# Designing a minibinder for a DUF4194 domain-containing protein

The target is a DUF4194 domain-containing protein from Bacteroidota.

Target sequence: MENANANYPFLNSEQATKYFADADIALKQGRHIQDFGTDIRLFSFIDEFYDKGLEDYYKQFFGMNLVSDKSDNGKFYYLDFPDDGKGKFGKENRSKELEDDKVIFAILFLNLYKERFFEQKEFTWQELEQIFKEGEHKELWQNILFSKVKQNYTPREEQEVKDKVRRILSDFEKLGWIVFKNQEEIQFEVLPSIERISKLYGDVIDNLESIEEYLNNEQLS

Starting binder sequence: GSSLDAFKEALKEAADAKEMKEEDLQRLVDILERLAERLQEEIDDDDVSEEDKKRSRVMFKYTFILYLFVYVDLRVAMSENRRRRRRRRRRR

Backbone model:
Amino acid sequence: MENANANYPFLNSEQATKYFADADIALKQGRHIQDFGTDIRLFSFIDEFYDKGLEDYYKQFFGMNLVSDKSDNGKFYYLDFPDDGKGKFGKENRSKELEDDKVIFAILFLNLYKERFFEQKEFTWQELEQIFKEGEHKELWQNILFSKVKQNYTPREEQEVKDKVRRILSDFEKLGWIVFKNQEEIQFEVLPSIERISKLYGDVIDNLESIEEYLNNEQLS
Amino acid sequence: GSSLDAFKEALKEAADAKEMKEEDLQRLVDILERLAERLQEEIDDDDVSEEDKKRSRVMFKYTFILYLFVYVDLRVAMSENRRRRRRRRRRR
Repeated sequence: MENANANYPFLNSEQATKYFADADIALKQGRHIQDFGTDIRLFSFIDEFYDKGLEDYYKQFFGMNLVSDKSDNGKFYYLDFPDDGKGKFGKENRSKELEDDKVIFAILFLNLYKERFFEQKEFTWQELEQIFKEGEHKELWQNILFSKVKQNYTPREEQEVKDKVRRILSDFEKLGWIVFKNQEEIQFEVLPSIERISKLYGDVIDNLESIEEYLNNEQLS
Repeated sequence: GSSLDAFKEALKEAADAKEMKEEDLQRLVDILERLAERLQEEIDDDDVSEEDKKRSRVMFKYTFILYLFVYVDLRVAMSENRRRRRRRRRRR
């Protein structure tokens, strides 16, 4: 006679009583759990029981892959949703311009993360503003953020961009890619899980081939 | 040829960026930057139809995405080369 908990040994653990519900909620919300900050205990639980039924539990009952992934600075866990790949760079790119901006910012933060080899990966609004207005690529950033390149922007235009970036960072905090030190003033740390973005390069290329097909069909002569 | 043809060629080159050395990554970054500038000129040109501008805006956004990905790899390659040069200078 088969005991269901024999197939999913983590369910018998004292640790599951304390941590499984919180881990499950966080993972299903898309959070990348790593051995850092407030996630340390959830990470330890997932890491210990990954091979003791936890991976199989998500696969068997939800059709989801609990991924064990690694950055240069540590391991992290997240749920990969088989249908999620379709939504990131989907067929209706006309309606997804804001999501494209999130991709752009994710890559920016990956770049900033990789630049700081020996320091904490903490950044401020002033540092981001310098990149957007005074860096080598300022005209490209200004076009993305302000929709036009100007020497001066109004205080209202600048506040709207700051609010947009804060919202993007808030979404990334939910995903575990950053943690705010001060949300109102935009002070934050970029976490090692941001390196997942480098593994999405192939998905970006595949999606752009779909966009290429779309552009061909709309070409006028 | 056209901006669409240039975009297609940039896509093909970007697919191999993970295997490129610093010199090739720099060249690809330069190509993507020039393409983005060309697309921006089309977007700003009053003589270009709104339908063509819509297409150029889509290509511009994705050209910038490719640029940023390739630029990350370029920055890493540059940093590794600087560390190698420093280690060689410290030898006696």

All structures and binding outcomes here come from computed predictions rather than measurements.

## Binder helices 1 and 3

Trial 1. What does A14L/Y62F do to the starting binder, our first reference?

Result: Predicted affinity decreases, and the variant cannot be placed reliably. In the reference, binder A14 makes a backbone hydrogen bond to target Y201, while binder Y62 hydrogen-bonds to target D100 and lies against L208 and I211. The lost hydroxyl or the bulkier leucine could be responsible.

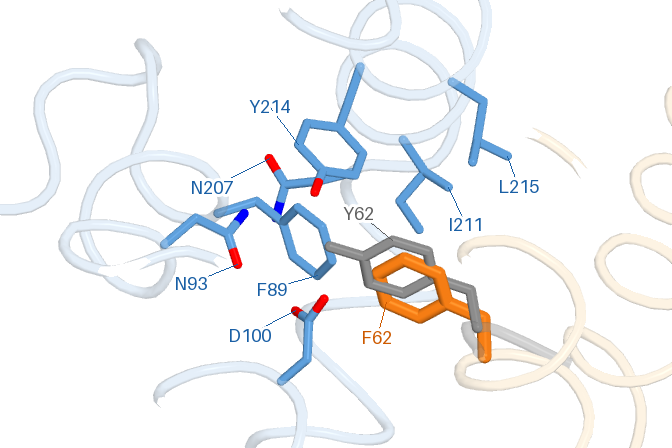
Y62F near target D100 and I211, with the old side chain gray, the new one orange and target residues blue. Throughout, dashed lines are the polar contacts of just the one model drawn; only those that persist from model to model count as bonds in the text.

Trial 2. How does L4K/F7Y/F69W compare?

Result: It underperforms in silico, with an uncertain pose. Binder L4 rests on target L215, which F7 only grazes, and binder F69 sits against target I107, I197, Y201 and V204. Lysine brings charge to a hydrophobic contact and tryptophan may crowd its site, but neither is tested alone.

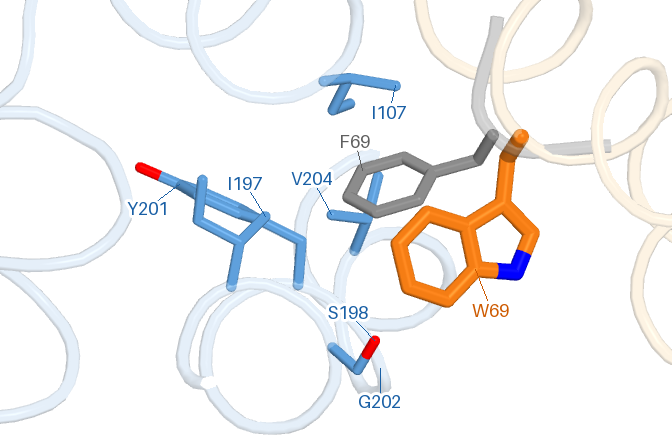
F69W among target I107, I197, Y201 and V204.

Trial 3. What follows from V58I/Y67F/F69L, all in helix 3?

Result: A predicted gain makes this the reference. Binder I58 keeps the contact with target L215, and F67 stays against target H137 without the former hydrogen bond. Binder L69 retains target I107, Y201 and V204 but gives up I197. Elsewhere, binder F60 gains target I144. The helix may seat better, though no individual swap can take the credit.

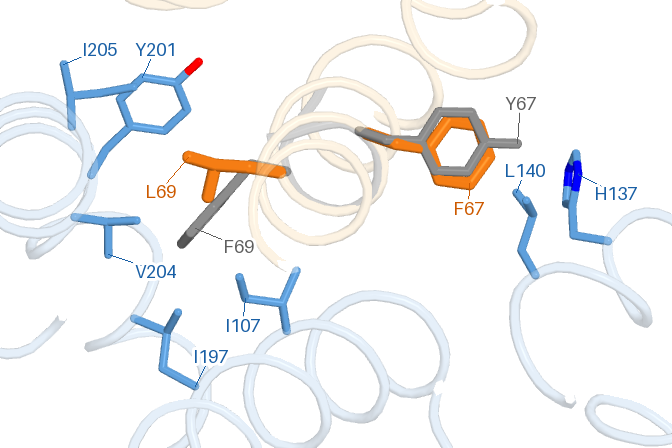
F69L and Y67F with target I107, H137, Y201 and V204.

Trial 4. What happens with L11F/F60M/L69V?

Result: The predicted loss is large, and no dependable pose emerges. In the reference, binder L11 lies along target I205, L208, E209 and E212, while binder F60 covers target L140, N143 and I144. All the replacements, including the shorter valine at 69, are hydrophobic, which suggests that shape matters too.

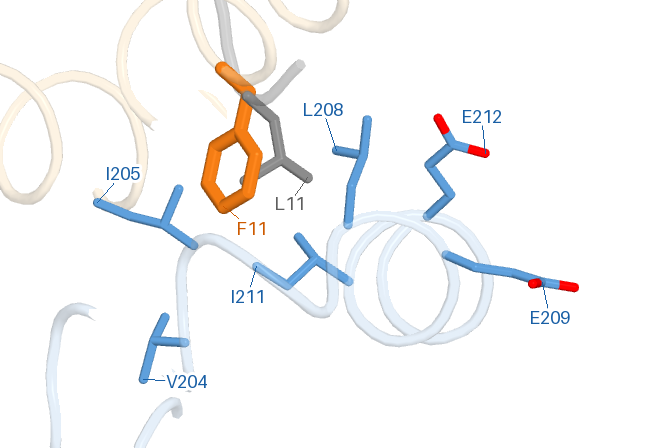
L11F beside target I205, L208, E209 and E212.

## Polar contacts and neighbouring aromatic rings

Trial 5. How does the binder respond to K8H/Q40L/R75Y?

Result: Predicted affinity decreases sharply, leaving the placement in doubt. The reference has hydrogen bonds from binder K8 to target N216 and from binder Q40 to target N143, plus a salt bridge from binder R75 to target E115. Histidine is shorter, leucine is nonpolar and tyrosine is uncharged, so all these links are at risk.

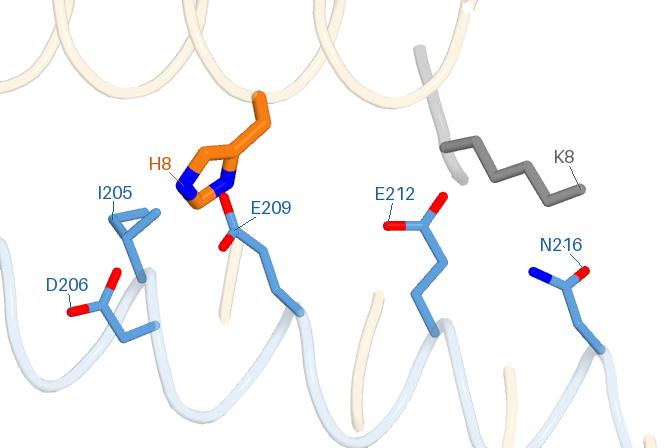
K8H laid onto the reference pose, near target E212 and N216.

Trial 6. What is the effect of A17R/F60V?

Result: The pair underperforms badly in silico and yields no trustworthy pose. Binder A17 only brushes target Y201, and arginine may not fit there. Valine at 60 probably covers less of target L140 and I144 than the ring does.

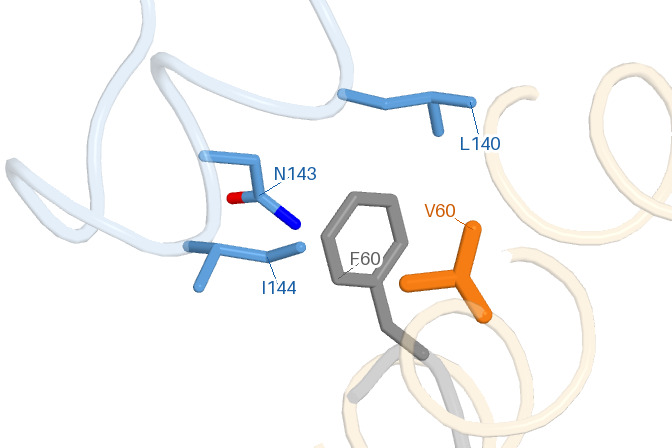
F60V facing target L140, N143 and I144.

Trial 7. Where does A17T/Y71A lead?

Result: It brings a large predicted loss and an unresolved pose. Binder A17 has only marginal contact with target Y201, as does binder Y71 with target N111 and E136. These contacts do not explain so large a drop.

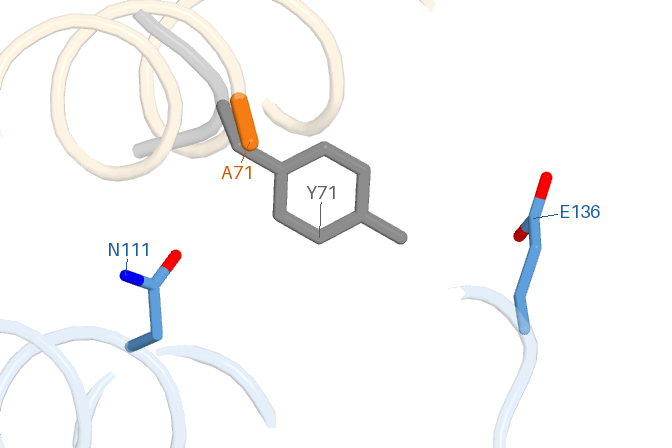
Y71A near target N111 and E136.

Trial 8. How does Y62K/F67Y/R75I fare?

Result: Predicted affinity decreases steeply, and the binding arrangement is uncertain. Lysine at 62 could pair with target D100, but lacks the ring that lies against target L208 and I211. Isoleucine at 75 cannot form the salt bridge to target E115, while 67 simply returns to its starting residue. Their separate effects are unknown.

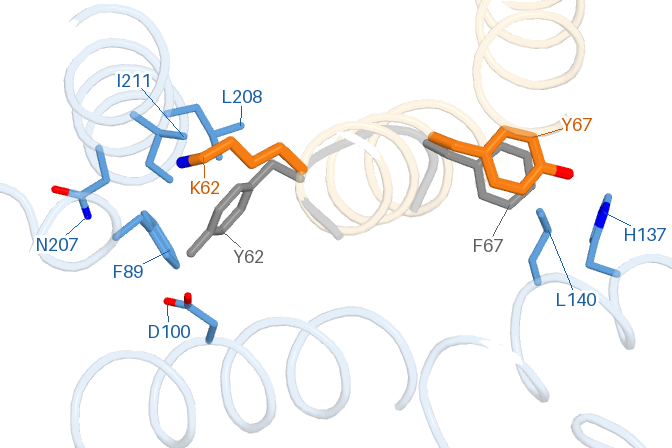
Y62K and F67Y laid onto the reference pose, with target D100, H137, L208 and I211.

## The target surface from E136 to I144

Trial 9. What does E37R, in helix 2, change?

Result: This swap far outperforms the reference in silico and is carried forward. Binder E37 has no consistent target contact, whereas R37 forms a salt bridge with target E139. Nearby, binder E33 gains contact with target H137, and binder A36 with target L140. Reversing the charge beside this acidic patch probably helps helix 2 settle against it.

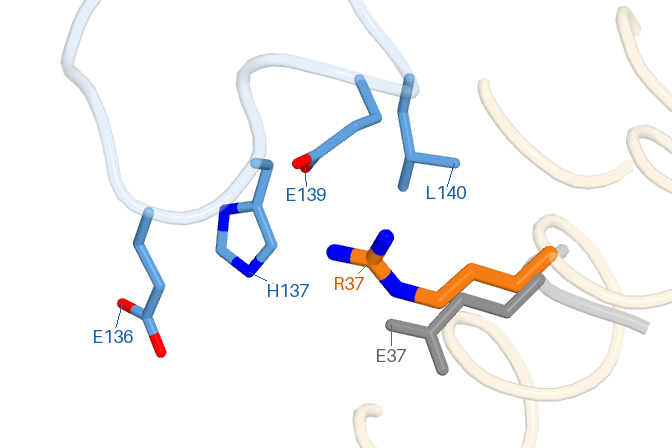
E37R with target E136, H137, E139 and L140.

Trial 10. What comes of F7D/F64Y?

Result: A large predicted loss follows, without a credible pose. Binder F7 lies against target E212, which could repel aspartate. Binder F64 occupies a hydrophobic pocket of target I104, L140, W141 and I144, where burying a hydroxyl may be costly.

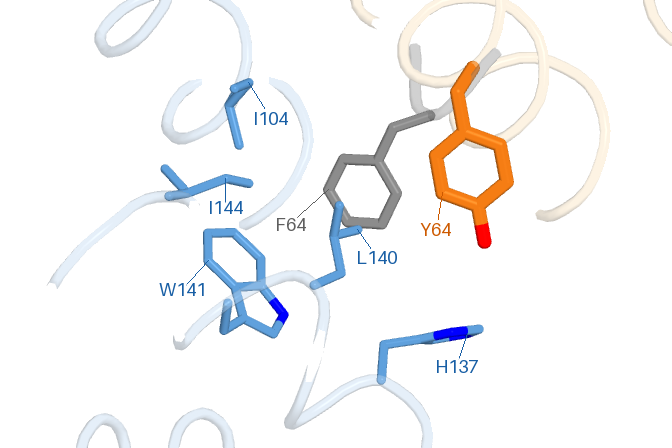
F64Y among target I104, L140, W141 and I144.

Trial 11. And I58E/F64W?

Result: This variant heavily underperforms in silico, and its position on the target is unclear. Glutamate puts a charge where binder I58 meets target L215, and tryptophan may overfill the pocket around binder F64. Either could account for the drop.

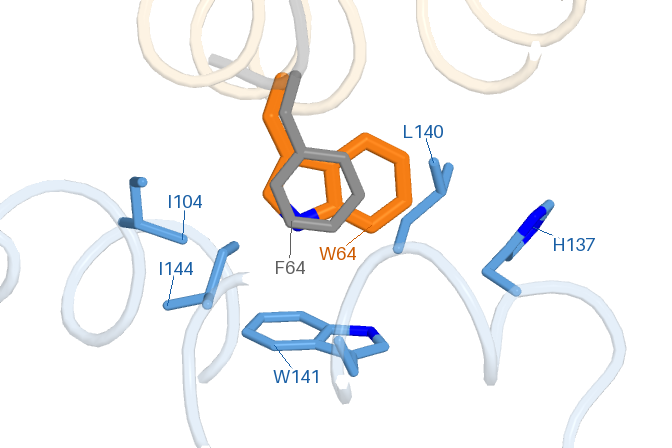
F64W with target I104, L140, W141 and I144.

## The target helices bearing N111 and I205

Trial 12. How does A15R/V72Y compare with the reference?

Result: Predicted affinity increases, and both swaps are kept. Binder A15 hardly reaches target I205, but R15 lies along it and forms salt bridges with target D206 and E209. Binder V72 contacts target N111, and Y72 extends this to L110, K114 and S198. Both longer side chains plausibly help by reaching unused surface.

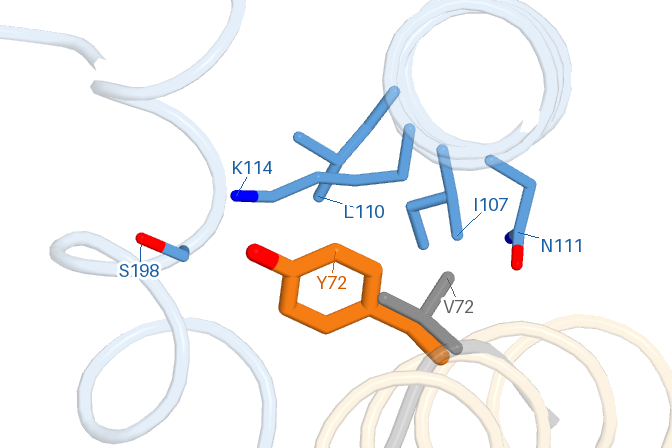
V72Y with target L110, N111, K114 and S198.

Trial 13. What does R15Y/L69F/S79F do?

Result: There is a large predicted loss. Binder Y15 keeps target I205 but loses the salt bridges. The pose shifts, and binder F69 only skims target I107, losing Y201 and V204. Binder F79 reaches target F117, where serine had no lasting contact, but this does not compensate. Since F69 sat snugly in the starting design, its poor contact here may reflect the shift.

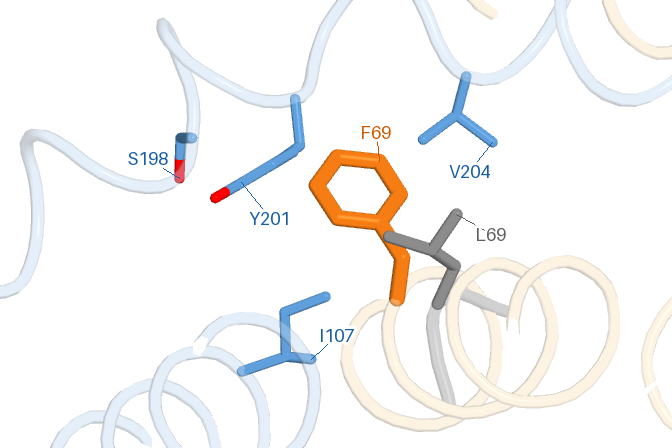
L69F near target I107, Y201 and V204.

## Helix 2 and the flanking contacts

Trial 14. What is the outcome of D44Q?

Result: Predicted affinity is essentially unchanged, and the reference stays. Binder D44 has no persistent target contact, and Q44 only grazes target V149. This position seems too peripheral for the swap to matter.

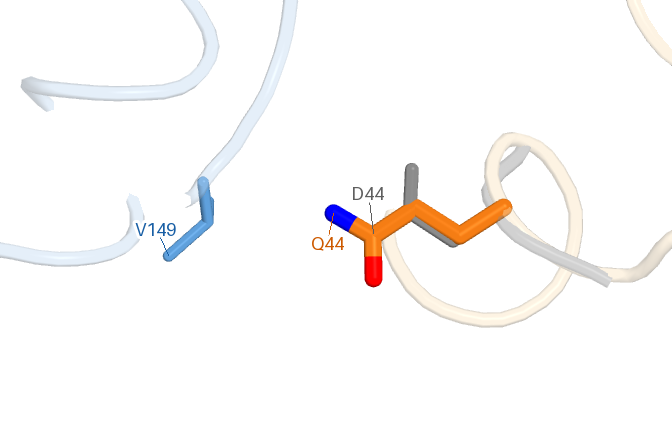
D44Q near target V149.

Trial 15. How does R15K/R37Y/Y72V perform?

Result: It underperforms in silico. Binder K15 keeps the salt bridge to target E209 but not D206. Binder Y37 rests on target E139 and L140, giving up arginine's salt bridge and its hydrogen bond to the target E136 backbone. Binder V72 falls short of target S198, and binder D73 loses its hydrogen bond to target Y201. The cost may be shared among these changes.

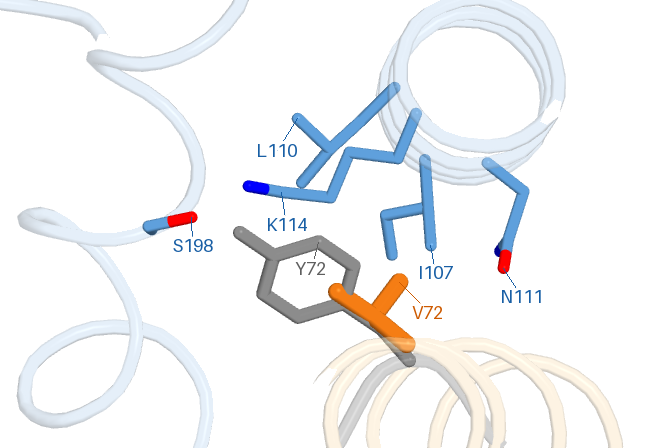
Y72V beside target L110, N111, K114 and S198.

## Binder side chains facing target I104 and L208

Trial 16. What happens with F64L alone?

Result: Predicted affinity decreases greatly. Binder L64 still touches target I104, L140 and I144, but no longer W141. Binder A36 also loses target L140. Together with the tyrosine and tryptophan variants, this suggests that the pocket suits phenylalanine's particular size and nonpolar ring.

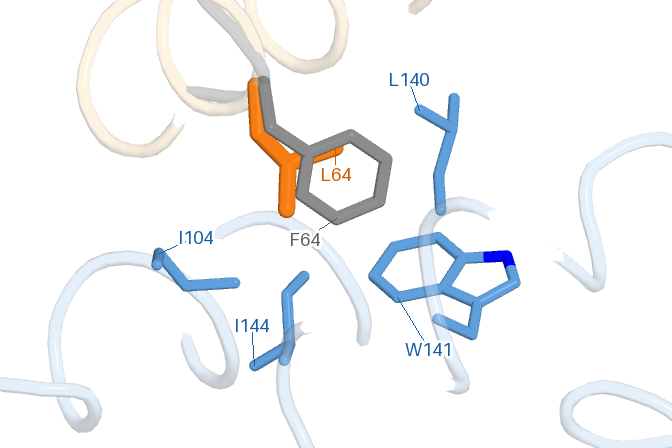
F64L among target I104, L140, W141 and I144.

Trial 17. What about L11K?

Result: It performs about level with the reference in silico and is not adopted. Like leucine, binder K11 lies against target I205 and L208, and it adds salt bridges to target E209 and E212. The cost of stripping water from the charged groups may offset their attraction.

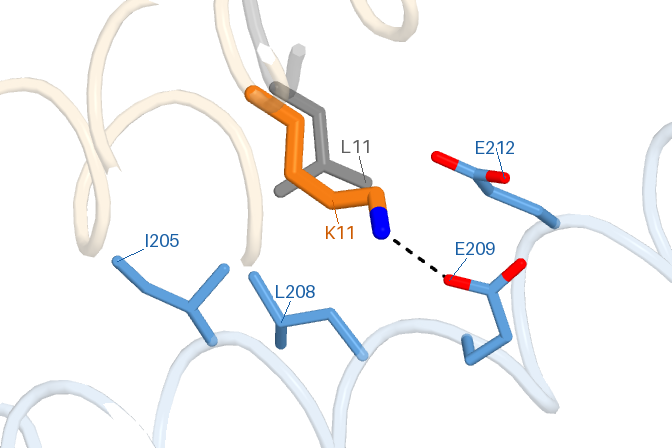
L11K with target I205, L208, E209 and E212.

## The whole interface

The best design comes from trial 12 and carries A15R/E37R/V58I/Y67F/F69L/V72Y. It far outperforms the start in silico, and its interface is predicted with confidence.

Final binder sequence: GSSLDAFKEALKEARDAKEMKEEDLQRLVDILERLARRLQEEIDDDDVSEEDKKRSRIMFKYTFILFLLVYYDLRVAMSENRRRRRRRRRRR

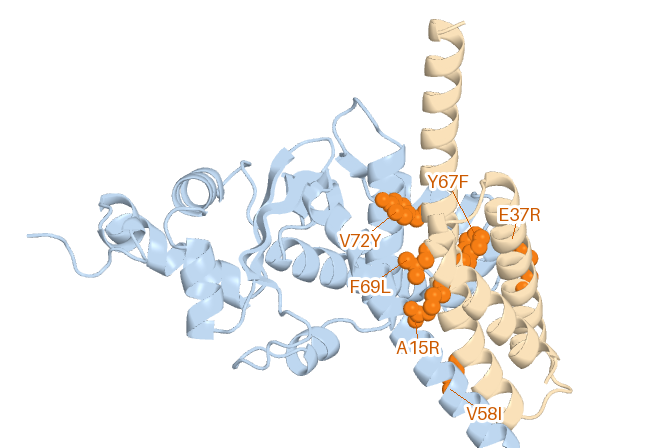
The final complex, with the target pale blue, the binder pale orange and side chains that differ from the start as orange spheres.

The predictions favor a closely fitted hydrophobic face on binder helix 3, with positive charges on the other helices. The clearest evidence, from single swaps, supports phenylalanine at 64 in the pocket of target I104, L140, W141 and I144, and arginine at 37 beside target E139.

Combined swaps give more tentative support to binder R15 by target D206 and E209, Y72 near target N111 and S198, L69 against target I107, Y201 and V204, I58 on target L215, and F67 on target H137. They also favor keeping the rings of binder F60, over target L140 and I144, and Y62, whose hydroxyl reaches target D100. Binder position 11 accepts leucine or lysine, and 44 accepts aspartate or glutamine.

The predictions argue against shrinking F64 to leucine or leaving glutamate at 37. Less directly, they discourage enlarging F64, putting charge against target L215, and trading the arginines at 15 and 37 for aromatic rings.